A nanobody against a Eubacteriales DNA-packaging protein

Target, the DNA-packaging protein or possibly one domain of it: MTVLTDERRAGLLAYCRIEEPTAEELLTLETLYDAAVGYLEGAGISQPAPGTPRAAQYDLAVNFMVLRDFDLRDAEVTGTIQDNPAFRRLITQLKLTEPREEA

Starting nanobody, numbered sequentially along the chain: QVQLQESGGGLVQAGGSLRLSCAASGNTSRILIMGWYRQAPGKERELVAGINSAGFTVYADSVKGRFTISRDNAKNTVYLQMNSLKPEDTAVYYCAVNLRGLSIRVSDMQYWGQGTQVTVSS

Folding the sequences together gives this model.
Amino acid sequence: MTVLTDERRAGLLAYCRIEEPTAEELLTLETLYDAAVGYLEGAGISQPAPGTPRAAQYDLAVNFMVLRDFDLRDAEVTGTIQDNPAFRRLITQLKLTEPREEA
Amino acid sequence: QVQLQESGGGLVQAGGSLRLSCAASGNTSRILIMGWYRQAPGKERELVAGINSAGFTVYADSVKGRFTISRDNAKNTVYLQMNSLKPEDTAVYYCAVNLRGLSIRVSDMQYWGQGTQVTVSS
């Protein structure tokens, strides 16, 4: 289980423009946050050190995914969600710039 | 309080195109999700396409690849470009929006337009 700090949760609520969240909405946000982090890890994008410019880009990618999936969470019943170009560019940049160390 | 005005409906032959517009007025600064929905006679209103404030979109499987939703936030207007129209697309098309962290499902939309008829003849 990924730990979502109170500060990060407050940031997600603000980004998604959720005022006075219900218990269900809070649980949904935590689930979506964990899914977003897991997706990025599976795509080869590691969580950066806090306070770096890369951490801000990573957090923005997470914010995009959480907002998309929160707003459109019932869409899989009726349709297919498509990513926007800004999100795709951000993911590509994060992949291409992932720090590496030789084994 | 938000008012929505659809335009652009009409009669078109199968294979043709139409572009729907929906202009929002009133307290529009808090609009988060905008969508197009349709209702054919004897059927329930269904999602056609939706777009959130970050520009992510969703399309019903029946219209994917043929319809394109877009929004102009400066004009508080959402558009639906409908290409390769089929008789099955015949319906009243409704614009709808919501103002808080609610979903795109029909029951969560807070404000609705009056609807515009789209009729596709074979």

All structures and outcomes here are computed predictions, not measurements, and real binding may differ.

Variant 1. Isoleucine 33 to serine in CDR1 was paired with asparagine 52 to aspartate in CDR2. The starting nanobody had no reliable placement on the target, so neither old residue had known contacts. Computed binding went down. The variant could not be placed reliably either, leaving the drop unexplained, and the starting sequence remained the working design.

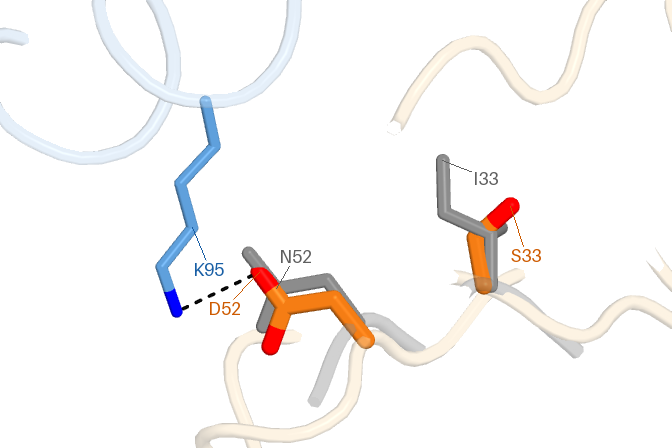
Isoleucine 33 to serine and asparagine 52 to aspartate with target Lys95, the old binder overlaid on the new pose (old side chains gray, new ones orange, target residues blue). Throughout, dashed lines are the polar contacts of just the one model drawn; only those that persist from model to model count as bonds in the text.

Variant 2. The substitution was glycine 101 to asparagine, adding a polar side chain at a CDR3 position with no established partners. The variant was expected to be a weaker binder and was dropped. Its position was too uncertain to suggest why.

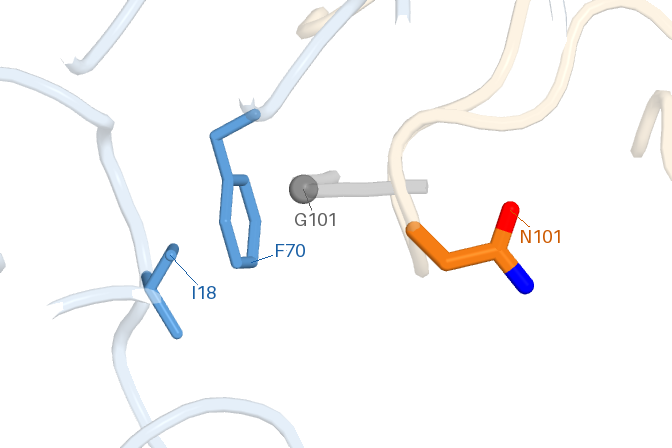
Glycine 101 to asparagine, with target Ile18 and Phe70.

Variant 3. Isoleucine 104 to leucine moved the branch point of a hydrophobic CDR3 side chain whose contacts were unknown. Computed binding fell. Again no dependable interface emerged, and isoleucine stayed.

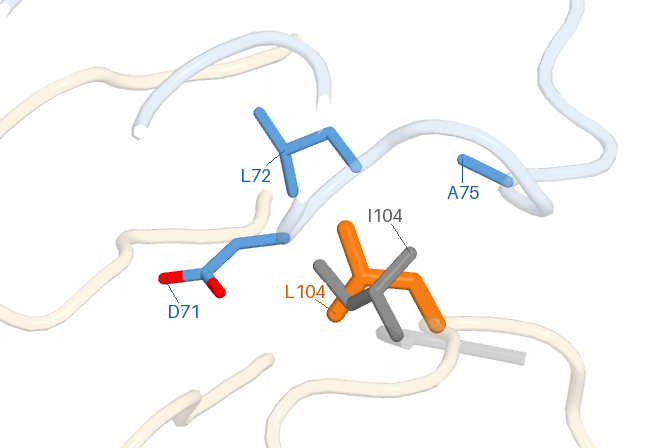
Isoleucine 104 to leucine, with target Asp71, Leu72 and Ala75.

Variant 4. Isoleucine 33 to threonine in CDR1 came with threonine 57 to asparagine in CDR2, both at positions without assigned contacts. The pair was expected to give a weaker binder and was discarded. With the docking unresolved, neither substitution could be singled out.

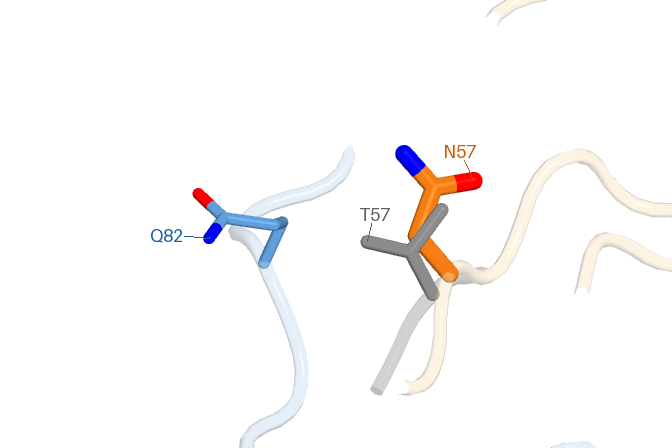
Threonine 57 to asparagine, with target Gln82.

Variant 5. Two CDR2 aromatics, neither with known partners, were changed: phenylalanine 56 to tryptophan and tyrosine 59 to leucine. Computed binding rose sharply, and this became the working design. The nanobody now had a well-defined position. Its Trp56 lay against target Phe64, Arg68, Ile81, Asn84 and Phe87 and hydrogen-bonded to the Phe64 backbone. Its Leu59 touched target Gln82 and formed a main-chain hydrogen bond with Thr80, in a target strand. Tryptophan plausibly suited this largely hydrophobic site by offering a broad ring and an NH donor that phenylalanine lacks, although the two substitutions were not separated.

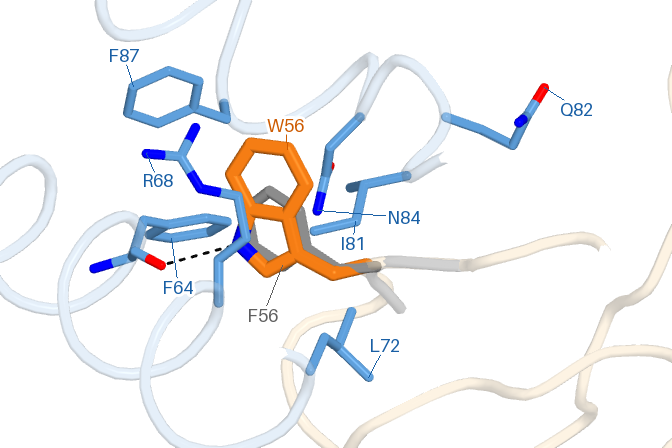
Phenylalanine 56 to tryptophan, with target Phe64, Arg68, Ile81, Asn84 and Phe87 among the residues drawn.

Variant 6. This variant combined asparagine 52 to histidine with valine 58 to serine in CDR2. Asn52 had hydrogen-bonded to target Asp71, and Val58 had rested on target Ala75, Gly79, Thr80 and Ile81. It was expected to be a much weaker binder and was set aside. The defined pose was lost. Histidine may have fitted poorly beside the aspartate, or serine may have been too small and polar to cover the strand.

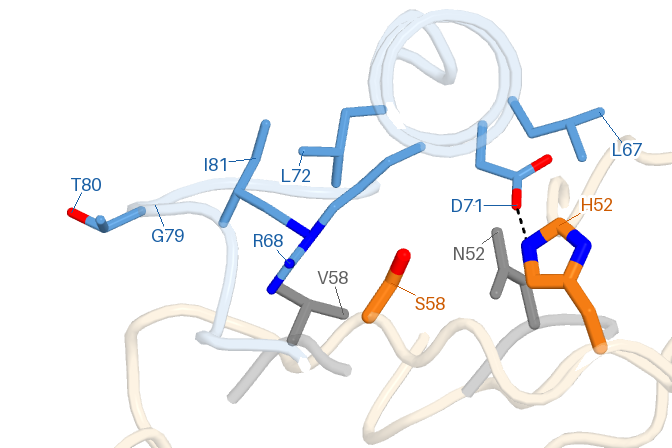
Asparagine 52 to histidine and valine 58 to serine, with target residues including Asp71, Gly79, Thr80 and Ile81.

Variant 7. Isoleucine 33 to valine in CDR1 accompanied tryptophan 56 to arginine in CDR2. Ile33 had touched target Asp71, while Trp56 had occupied the site around target Phe64 and Phe87. Computed binding dropped steeply, and neither substitution was kept. The nanobody docked differently, with Val33 against target Thr31. Arg56 formed a salt bridge with target Asp34, hydrogen-bonded to the Thr2 backbone and touched Leu4 and Glu30, but lay near the like-charged Arg9. These contacts apparently did not compensate for the lost interface.

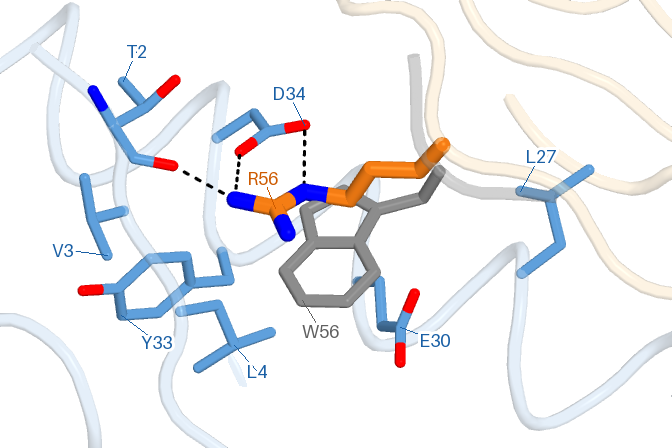
Tryptophan 56 to arginine with target residues including Thr2, Leu4, Glu30 and Asp34, the old binder overlaid on the new pose.

Variant 8. Leucine 59 to tyrosine, a reversion in CDR2, was made with isoleucine 104 to phenylalanine in CDR3. Leu59 had contacted target Thr80 and Gln82, and Ile104 had met target Ala75. The result was expected to be a far weaker binder, so both aliphatic residues stayed. No reliable placement survived. Either ring might have been too bulky for its position.

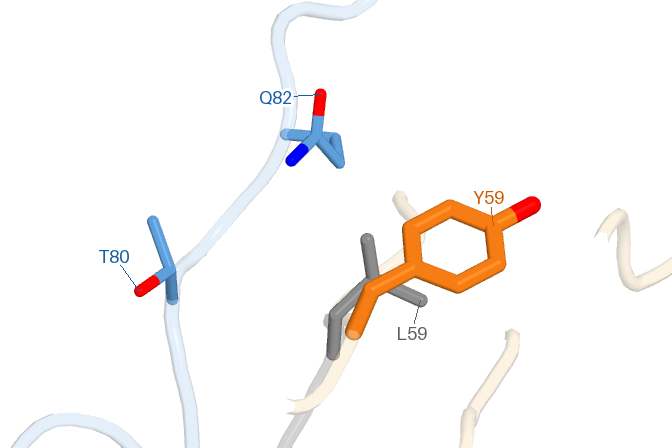
Leucine 59 to tyrosine, with target Thr80 and Gln82.

Variant 9. Glycine 55 to threonine altered a CDR2 residue that had only grazed target Asn84. Computed binding went down a long way, and glycine was retained. The model could no longer settle on a pose. So light a contact hardly explained this, but a branched side chain may have distorted the turn leading into the binder's Trp56.

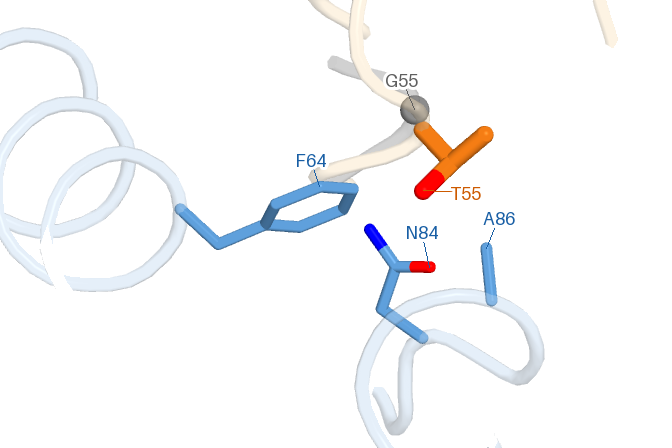
Glycine 55 to threonine with target Phe64, Asn84 and Ala86, the variant overlaid on the earlier design's pose.

Variant 10. Tryptophan 56 to arginine was made alone, removing the ring that had contacted target Phe64, Arg68, Ile81, Asn84 and Phe87. The variant was expected to be a weaker binder and was not kept. Arg56 again moved to target Asp34, with the same contacts as in variant 7, so this substitution sufficed to change the pose. A positive side chain probably suited neither the hydrophobic residues of the original site nor its Arg68. The larger drop in variant 7 suggested an added cost from the binder's Val33.

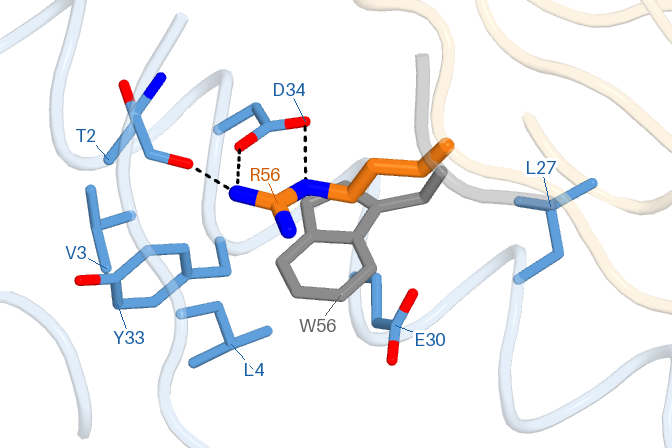
Tryptophan 56 to arginine with target residues including Thr2, Leu4, Glu30 and Asp34, the old binder superposed on the new pose.

Variant 11. Arginine 105 to histidine replaced a CDR3 residue that had formed a salt bridge with target Asp74. Computed binding was essentially unchanged, and the working design stood. His105 still touched Asp74 without the salt bridge, and the binder's Ile104 gained a main-chain hydrogen bond with target Asp71. Either the charge pair contributed little or the new bond offset its loss.

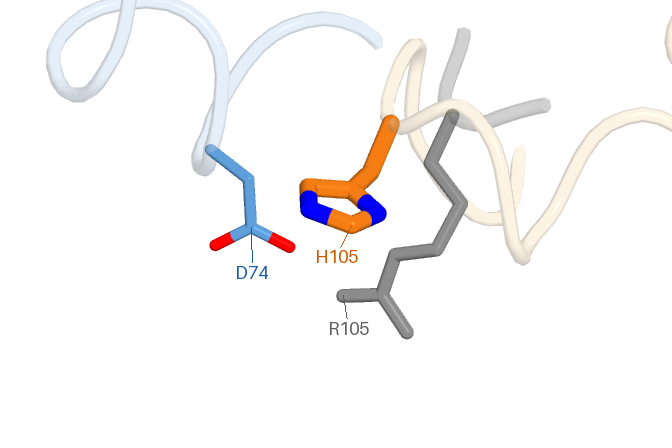
Arginine 105 to histidine, with target Asp74.

Variant 12. Tryptophan 56 to leucine in CDR2 was combined with arginine 105 to histidine in CDR3. The old residues had engaged the target's Phe64 site and Asp74, respectively. A much weaker binder was expected, and the pair was rejected. The pose became uncertain. Since His105 alone had been neutral, Leu56 was the likely cause: it is hydrophobic, but lacks tryptophan's breadth and side-chain hydrogen bond.

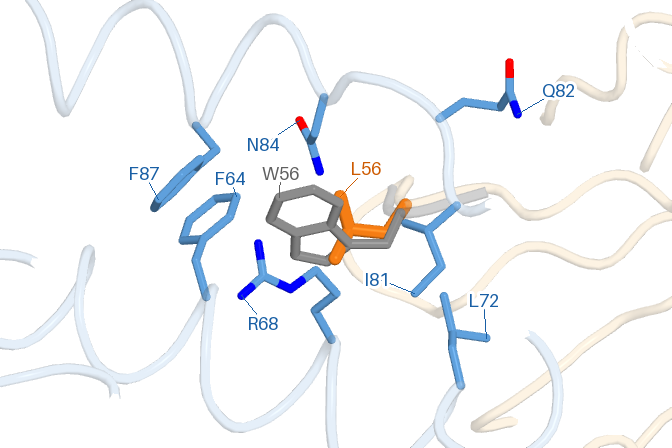
Tryptophan 56 to leucine with target residues including Phe64, Arg68, Ile81 and Phe87, the variant overlaid on the earlier design's pose.

Variant 13. Valine 58 to phenylalanine in CDR2 came with serine 103 to glycine in CDR3. Val58 had covered target Ala75 and Gly79 to Ile81, whereas Ser103 had just brushed target Asp71 and Asp74. Computed binding went up greatly, and both substitutions entered the working design. Phe58 lay over target Ala75, Gly79 and Thr80, and Gly103 made a main-chain hydrogen bond with Asp71. The binder's Leu102 now reached target Glu25 and Phe70, and its framework Asp61 traded a hydrogen bond to target Thr80 for a main-chain one with Thr78. A flat ring may have suited the small target residues, and glycine may have let CDR3 settle closer, but their shares were unknown.

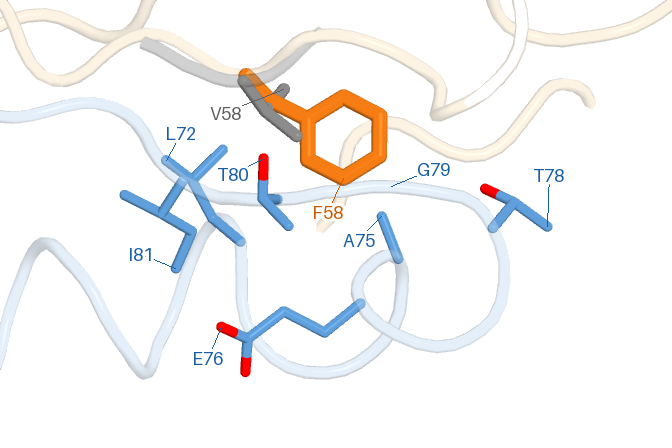
Valine 58 to phenylalanine, with target Ala75, Gly79 and Thr80 among the residues drawn.

Variant 14. Leucine 102 to glycine removed a CDR3 side chain that had touched target Glu25 and Phe70, at a position whose backbone hydrogen-bonded to target Asp71. The variant was expected to be a stronger binder and became the working design. Gly102 kept the Asp71 bond. In CDR1, the backbone of Ser29 gained a hydrogen bond to target Arg17, although the binder's Arg30 also came near that like charge. Less bulk or more flexibility perhaps let the loops seat better.

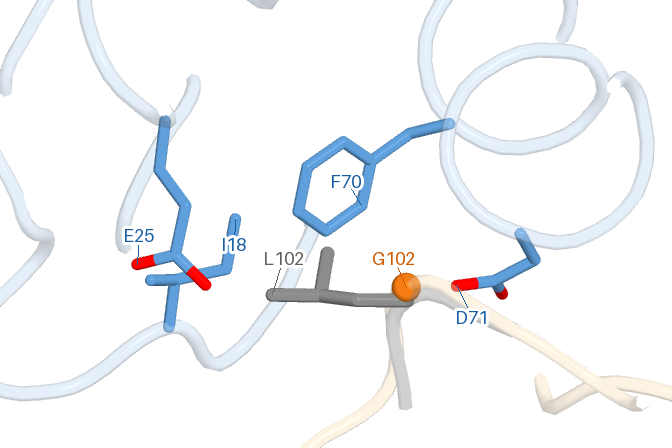
Leucine 102 to glycine, with target Ile18, Glu25, Phe70 and Asp71.

Variant 15. Glycine 101 to histidine and arginine 105 to asparagine both lay in CDR3. Gly101 had scarcely reached target Phe70 and Asp71, and Arg105 had leaned on target Asp74. Computed binding held about level, so the working design was unchanged. His101 contacted target Cys16, Ile18, Leu67, Phe70 and Asp71, hydrogen-bonding to Asp71 and the Cys16 backbone, while Asn105 only skimmed Asp74 and Ala75. The binder's Asn52 and Ala54 also reached target Leu67. The added contacts brought no net gain, possibly because the two substitutions offset each other.

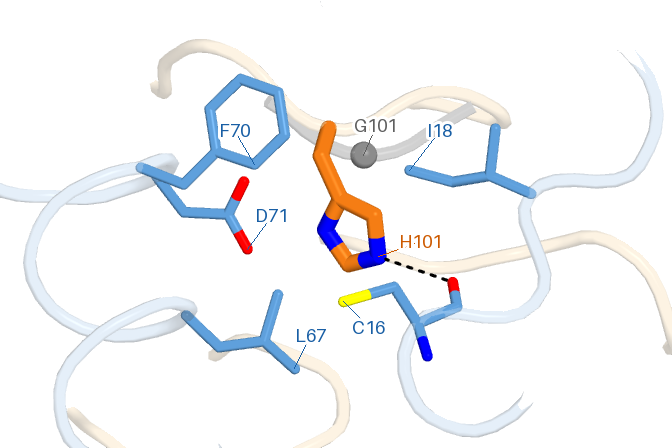
Glycine 101 to histidine, with target Cys16, Ile18, Leu67, Phe70 and Asp71.

Variant 16. Alanine 54 to arginine was paired with leucine 59 to proline in CDR2. Ala54 had touched target Phe64 and bonded through its backbone to Asn84, and Leu59 had contacted target Thr80 and Gln82. Computed binding fell heavily, and the variant was dropped. The pose shifted: Arg54 reached target Tyr15 and Leu67, Pro59 paired with target Thr78, and Trp56 lost its hydrogen bond to target Phe64. Arginine's bulk or proline's missing backbone NH could have pushed CDR2 out of register.

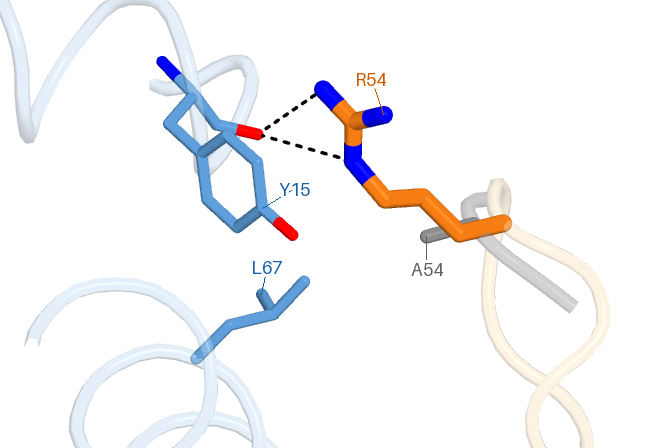
Alanine 54 to arginine with target Tyr15 and Leu67, the old binder overlaid on the new pose.

Variant 17. Leucine 32 to asparagine in CDR1 accompanied glycine 102 to valine in CDR3. Leu32 had rested against target Arg17, and the Gly102 backbone had bonded to target Asp71. This was expected to be a weaker binder and was not adopted. Asn32 hydrogen-bonded to Asp71, while Val102 touched target Ile18 and lost its own Asp71 bond. The binder's Ser29 also lost its bond to Arg17. Bulk at 102 may again have hindered the loops, though Asn32 could have shared responsibility.

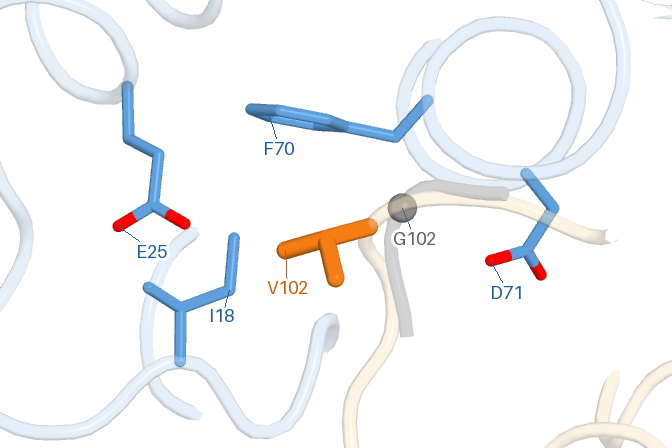
Glycine 102 to valine, with target Ile18, Glu25, Phe70 and Asp71.

The best design was variant 14, carrying Trp56, Phe58, Leu59, Gly102 and Gly103. It had a confidently modelled interface and was expected to be a far stronger binder than the starting nanobody.

Final sequence: QVQLQESGGGLVQAGGSLRLSCAASGNTSRILIMGWYRQAPGKERELVAGINSAGWTFLADSVKGRFTISRDNAKNTVYLQMNSLKPEDTAVYYCAVNLRGGGIRVSDMQYWGQGTQVTVSS

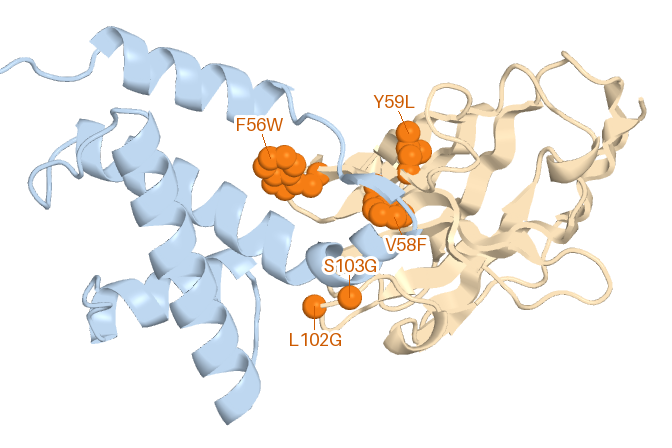
The whole final complex, with the target pale blue, the binder pale orange and side chains that differ from the start as orange spheres.

The predictions favored an interface anchored by CDR2. Binder position 56 wanted tryptophan, whose broad ring and hydrogen bond suited the site formed by target Phe64, Arg68, Ile81, Asn84 and Phe87. The backbone of binder residues 57, 59 and 61 paired with target Gln82, Thr80 and Thr78, supported by an aromatic at 58 and leucine at 59, each introduced alongside another substitution. Target Asp71 was the polar hub, engaged by the binder's Ile33, Asn52 and the backbones of Gly102 and Gly103. Around it, CDR1 met target Arg17, Arg100 formed a salt bridge with target Glu25, and Ile104 covered target Leu72 and Ala75. Position 105 tolerated histidine.

The predictions disfavored arginine or leucine at binder position 56, threonine in place of Gly55, and bulk at 102. On the less certain evidence of paired substitutions, they also argued against histidine at 52, arginine at 54, serine at 58, proline or tyrosine at 59, and phenylalanine at 104.